# Design review of a minibinder against DinB

The starting design was a helical minibinder of 64 residues with a phenylalanine-rich C-terminal end. It could not be placed reliably on its target, the damage-inducible protein DinB from Pseudomonadota.

Target sequence: MIKQLIGYKAWANRELFDCLLALPTDIASEPRHTIIRLLNHVHVVDQIFRAHLSATQHGHRALNTLATPSLNELWAAVQEMDQWYLGYTSGLTDEQLQQRLDFVFVDGTAGNLSRAEMLLHVVNHGTYHRGAVGELLHQCSSAPPRDVLTRYF

Starting design: MSEEERAEEFAREFASLIRKAKNDDEAEAIIGKAKDALNQYPGLSDEDKKKVIDNIRDDFFFNF

All structures and binding effects described here were predicted by computer, and none was measured at the bench. Each step made one edit to the template, meaning the best design up to that point, and was judged against it. The template changed only where stated.

## Step 1: D58M

D58M, in the binder's third helix, ranked lower than the starting design. The edit traded a short acidic side chain for a flexible hydrophobic one. Neither version had a dependable placement on DinB, so there were no contacts to explain the drop.

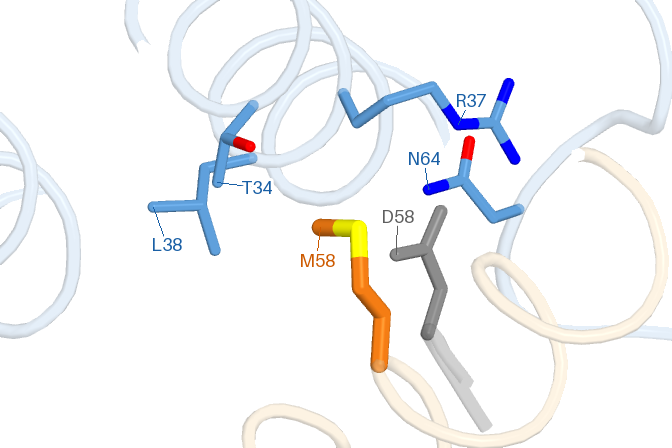
D58M, with the old side chain in gray, the new one in orange and target residues T34, R37, L38 and N64 in blue. These views use one predicted model apiece and draw its polar contacts as dashes; a bond that most other predictions lack is treated as absent in the text.

## Step 2: D58R

D58R underperformed in silico. Reversing the charge at this third-helix position left the binder's placement as uncertain as before. With both methionine and arginine falling short, aspartate appeared to offer something useful, although no contact showed what.

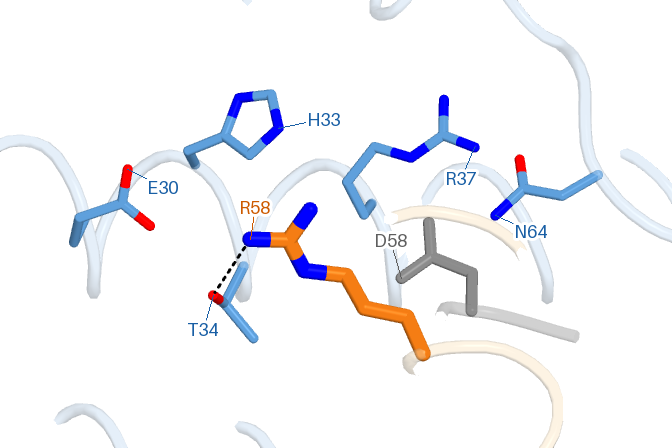
D58R beside target residues E30, H33, T34, R37 and N64.

## Step 3: K51A

With K51A, computed binding stayed about level. The edit trimmed a long, positively charged side chain on the third helix to a methyl group. The complex remained poorly defined, so the tie said little about the lysine's role, and the starting design remained the template.

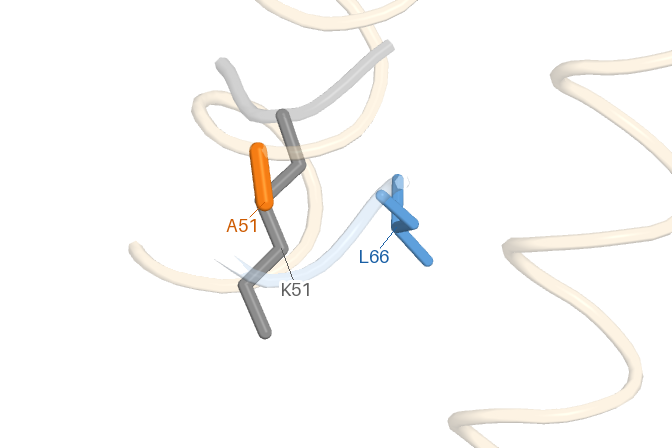
K51A near target residue L66.

## Step 4: D59E

D59E outperformed the starting design by a wide margin in silico and became the template. The binder now had a well-defined position on DinB. From the third helix, E59 lay against A62 and L63 in a target loop, and it formed hydrogen bonds to the backbone of L63 and N64 and to the N64 side chain.

Glutamate carries the same charge as aspartate but is longer by a methylene group. That extra reach probably let the carboxylate meet the loop's hydrogen-bond donors while the carbon stem rested alongside. Such bonds are directional, which could explain how a small edit settled the whole binder.

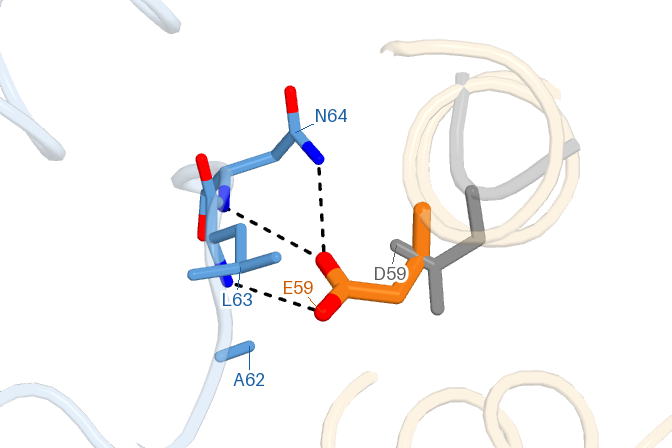
D59E with target residues A62, L63 and N64.

## Step 5: Y41R

Computed binding went down with Y41R. This binder loop position made no lasting contact with DinB as either tyrosine or arginine. A salt bridge appeared elsewhere, between binder K50 and target E30, so the contacts did not account for the decline. The tyrosine may have supported the binder's own fold.

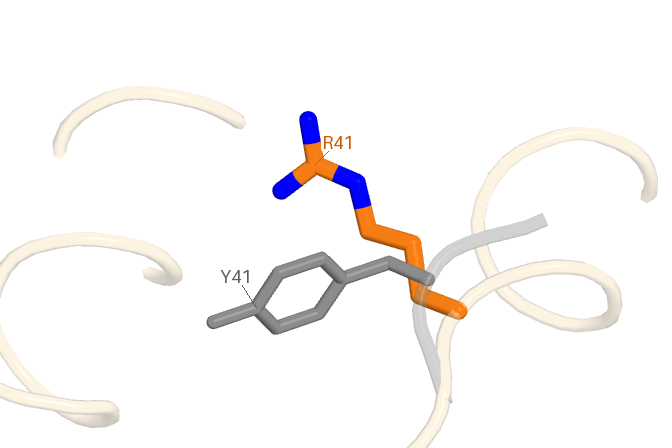
Y41R, with no target residue near enough to be shown.

## Step 6: E59F

E59F ranked far below the template. Glutamate had been hydrogen-bonded to target L63 and N64, and with phenylalanine in its place the binder no longer docked reliably. An aromatic ring offers plenty of nonpolar surface but cannot replace a carboxylate's hydrogen bonds, which suggested that this target loop needed a polar partner.

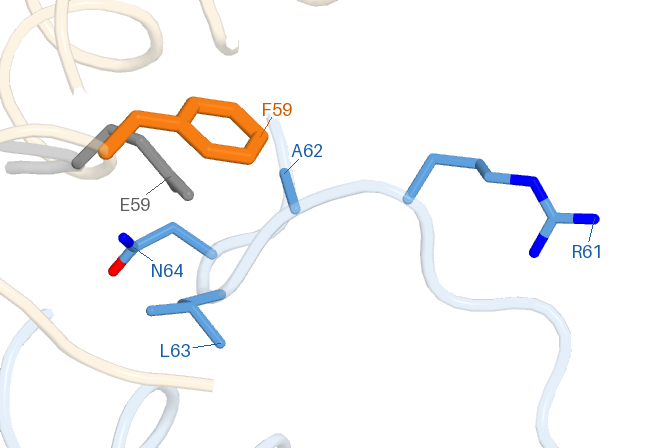
E59F laid onto the earlier design's pose, with target residues R61, A62, L63 and N64.

## Step 7: F64L

F64L, at the binder's C-terminus, lowered computed binding. Phenylalanine had nestled among target V45, F49, L63 and F105. Leucine kept the rest of this hydrophobic patch but lost F49. Being nonpolar was evidently only part of the requirement, and the larger aromatic ring probably filled the site more completely.

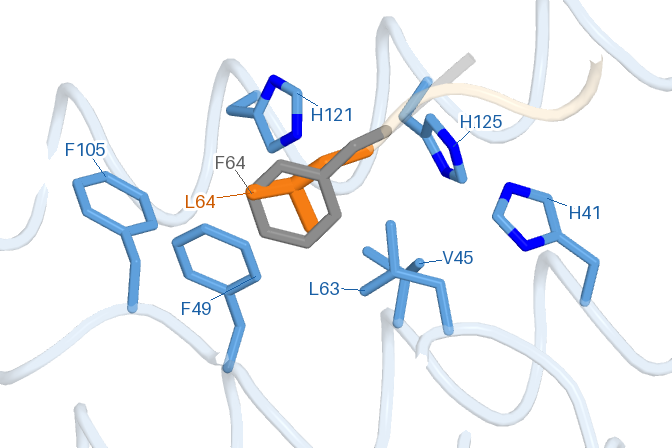
F64L among target residues including V45, F49, L63 and F105.

## Step 8: N63L

N63L underperformed heavily in silico. In the binder's C-terminal loop, N63 had rested against target Y128 and hydrogen-bonded to it, while its backbone bonded to target H41, H125 and H129. The leucine variant had no trustworthy placement. Leucine is close to asparagine in size but lacks the amide, so the bond to Y128 may have helped hold the backbone toward the histidines.

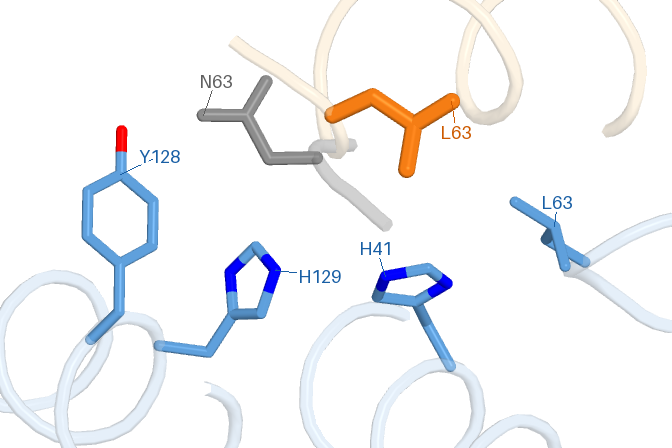
N63L with target residues H41, L63, Y128 and H129.

## Step 9: A15I

A15I, in the first helix, ranked lower than the template. Alanine had only grazed target A62, whereas isoleucine pressed against it. Binder D54 also gained a hydrogen bond to target H33, and binder D58 gained packing and a backbone hydrogen bond with target N64.

In exchange, binder N55 lost its hydrogen bond to target R37, and the backbone of binder N63 lost those to target H41 and H125. The bulkier residue seemed to have shifted the binder, costing more elsewhere than it gained locally.

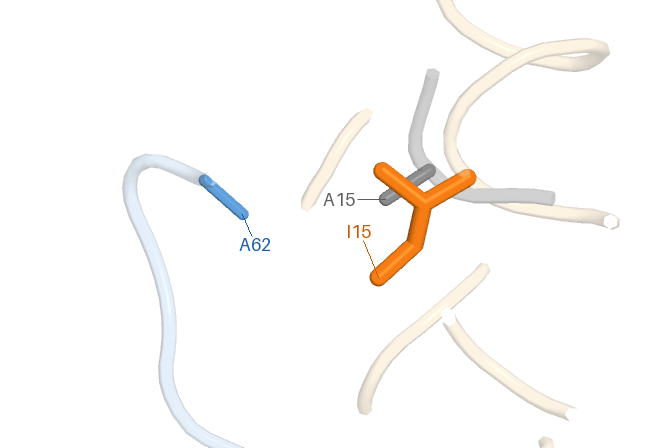
A15I next to target residue A62.

## Step 10: D58Y

Computed binding fell steeply with D58Y. In the template, D58 formed a salt bridge with target R37, and with tyrosine there the binder's position became uncertain. A neutral ring cannot supply that charge pairing. A need for negative charge would also fit the earlier results for methionine and arginine.

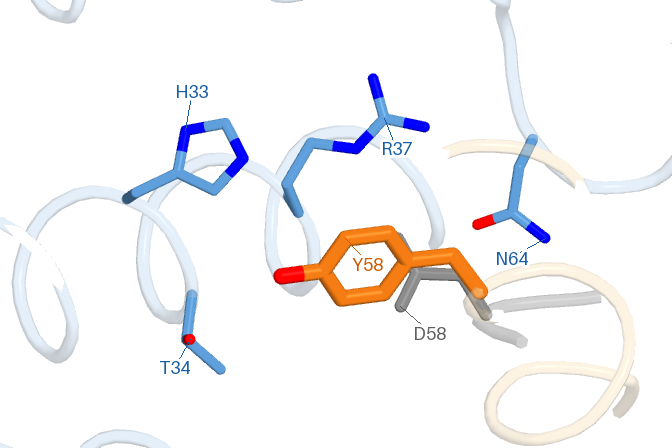
D58Y alongside target residues H33, T34, R37 and N64.

## Step 11: A15P

A15P ranked much lower, although proline brushed target A62 just as alanine had. Binder N63 lost its hydrogen bonds to target H41, H125 and Y128. New contacts from binder D58 to target N64, and from the backbone of binder F62 to target H41, did not compensate. Proline lacks the amide hydrogen that a helix relies on, so it probably distorted the first helix and disturbed the interface from a distance.

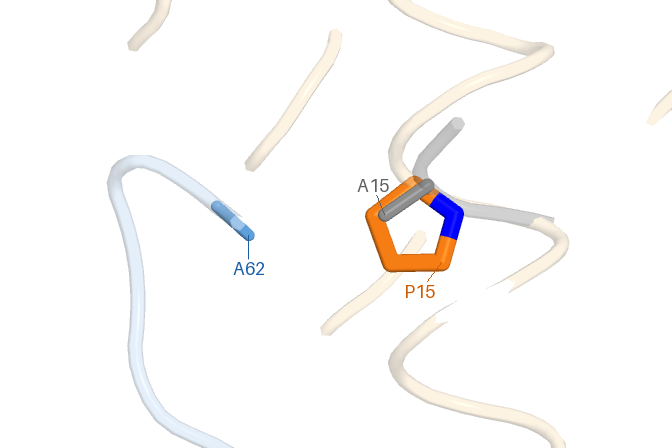
A15P near target residue A62.

## Step 12: R12L

R12L raised computed binding sharply, and the design carrying D59E+R12L became the template. Arginine at this first-helix position had made no persistent contact with DinB. Leucine settled against target R61, and binder E9 gained a salt bridge with that same residue.

Removing a positive charge near R61 plausibly relieved repulsion and let it approach E9. Arginine also has a nonpolar stem, a suitable surface for leucine. The edit did not separate these possible effects.

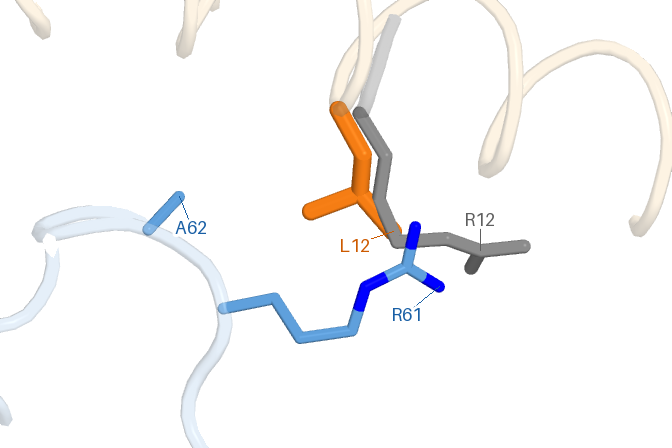
R12L with target residues R61 and A62.

## Step 13: N55M

N55M ranked about even with the template and was not carried forward. Asparagine, on the third helix, had hydrogen-bonded to target R37 and touched target L66. Methionine gave up that bond but lay along target N64, T65 and L66. Meanwhile, binder D58 gained contact with target N64, and binder K51 lost its packing with target L66. The broader packing appeared roughly to offset the losses.

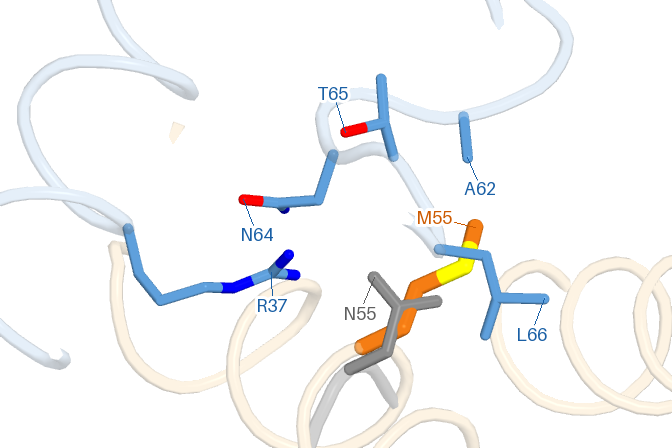
N55M amid target residues R37, A62, N64, T65 and L66.

## Step 14: A15V

A15V fell far short of the template in silico. Valine, like alanine, made only glancing contact with target A62. Binder V52 lost its packing with target L66, and binder N55 its bond to target R37, despite new contacts from binder D58 to target N64 and from the backbone of binder F64 to target H129. Valine, isoleucine and proline are all larger than alanine and less suited to a helix, and either property could explain their shared decline.

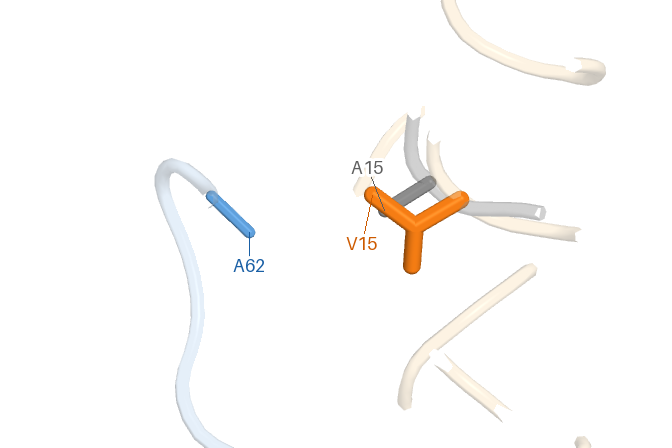
A15V beside target residue A62.

## Step 15: E59F

Repeated on the template containing L12, E59F again sent computed binding far down. The glutamate's contacts with target A62, L63 and N64 gave way to an ill-defined complex. The added interactions at target R61 apparently could not substitute for hydrogen bonds to the neighboring stretch of loop.

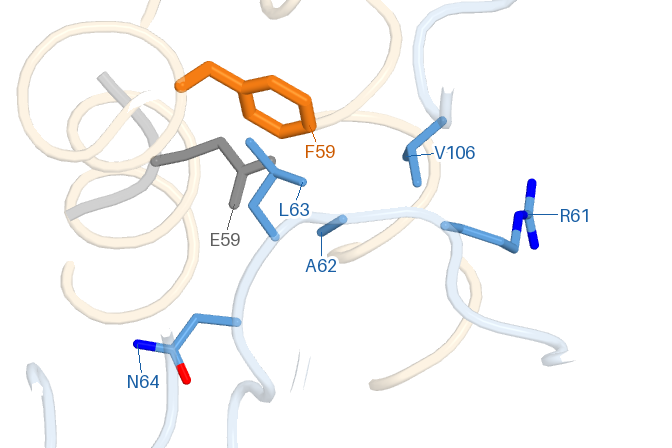
E59F with target residues R61, A62, L63, N64 and V106.

## Step 16: K51A

This time K51A underperformed the template in silico. Lysine had leaned on target L66, presumably through its hydrocarbon stem, and alanine scarcely reached that residue. The same edit had been neutral in the starting design, which suggested that the long side chain mattered only once the binder had a settled position.

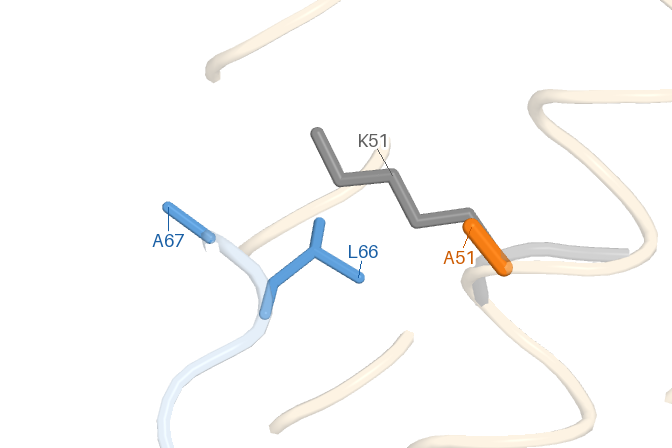
K51A next to target residues L66 and A67.

## Step 17: F62D

The ranking dropped a long way with F62D. From the binder's C-terminal loop, phenylalanine had covered target R37, L38 and H41. Aspartate retained only H41 from that group and added a hydrogen bond to target N64, while binder F64 picked up target V106 and D107. A small charged group was probably a poor replacement for a ring that shielded the nonpolar parts of this helical surface.

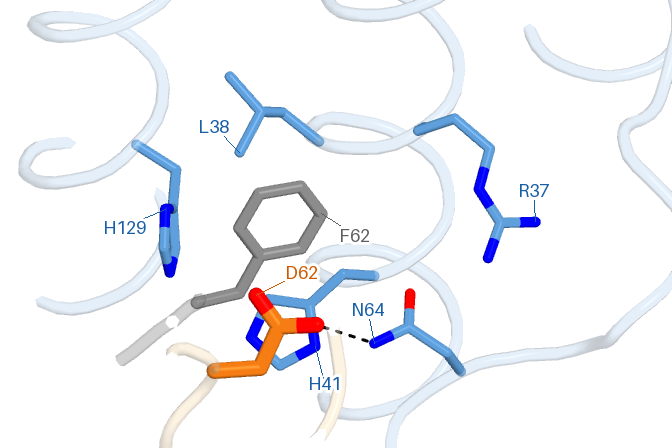
F62D among target residues R37, L38, H41, N64 and H129.

## Step 18: E8D

E8D, in the first helix, caused a large fall in computed binding. Both acids only skimmed target L66, and the one other change was a new hydrogen bond from the backbone of binder F64 to target H125. These contacts left the result unexplained. Aspartate's weaker tendency to form helices was one possible cause.

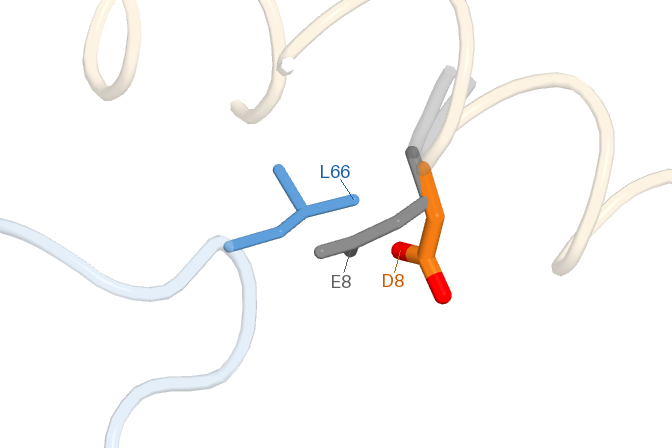
E8D near target residue L66.

## Step 19: L12I

L12I left computed binding essentially unchanged, and the template kept leucine. Isoleucine sat against target R61 as leucine had. The position seemed to accept either shape of medium-sized hydrophobic side chain.

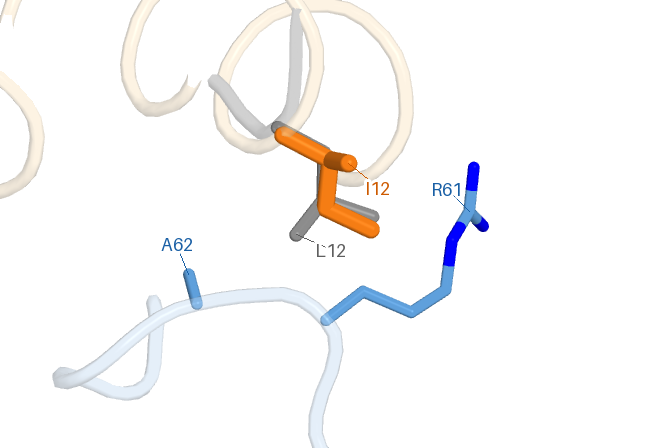
L12I alongside target residues R61 and A62.

## The final design: R12L+D59E

The best design overall carried R12L+D59E. It ranked far higher than the starting design, and its interface was predicted with confidence.

Final design: MSEEERAEEFALEFASLIRKAKNDDEAEAIIGKAKDALNQYPGLSDEDKKKVIDNIRDEFFFNF

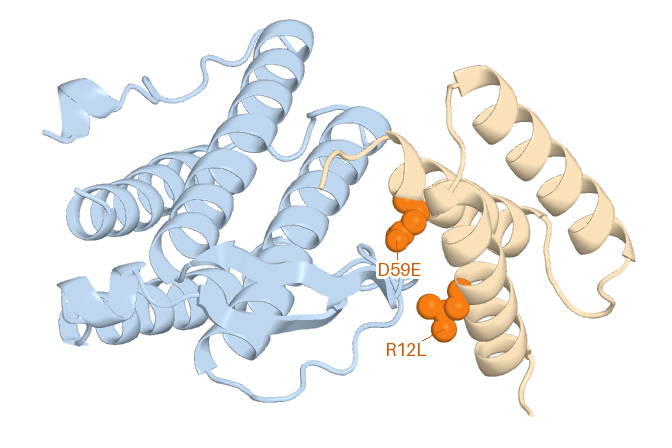
The whole final complex, with the target in pale blue, the binder in pale orange and the side chains changed by R12L+D59E as orange spheres.

## What DinB wanted from a binder

The predictions favored a binder that followed the target loop from R61 to L66. Glutamate at binder position 59 was central, hydrogen-bonding to target L63 and N64 where neither aspartate nor phenylalanine gave a defined complex. Target R61 was best served by leucine or isoleucine at binder position 12, with binder E9 supplying a salt bridge. Binder K51, V52 and N55 gathered around target L66, and methionine was an even trade at position 55.

Along the target's helices, the predictions favored complementary charge and aromatic cover. Binder D58 paired with target R37, and binder K50 with target E30, although K50 was never edited. The binder's tail ranked best with phenylalanine at 62 over target R37, L38 and H41, asparagine at 63 engaging target Y128 and the nearby histidines, and phenylalanine at 64 against target V45, F49, L63 and F105.

The modelled results argued against removing the binder's acids at 58 and 59 or its amide at 63, shrinking the side chains at 51, 62 or 64, and placing arginine at 12. They also favored keeping binder E8, A15 and Y41. These residues touched the target lightly or not at all, yet every replacement tried for them lowered computed binding.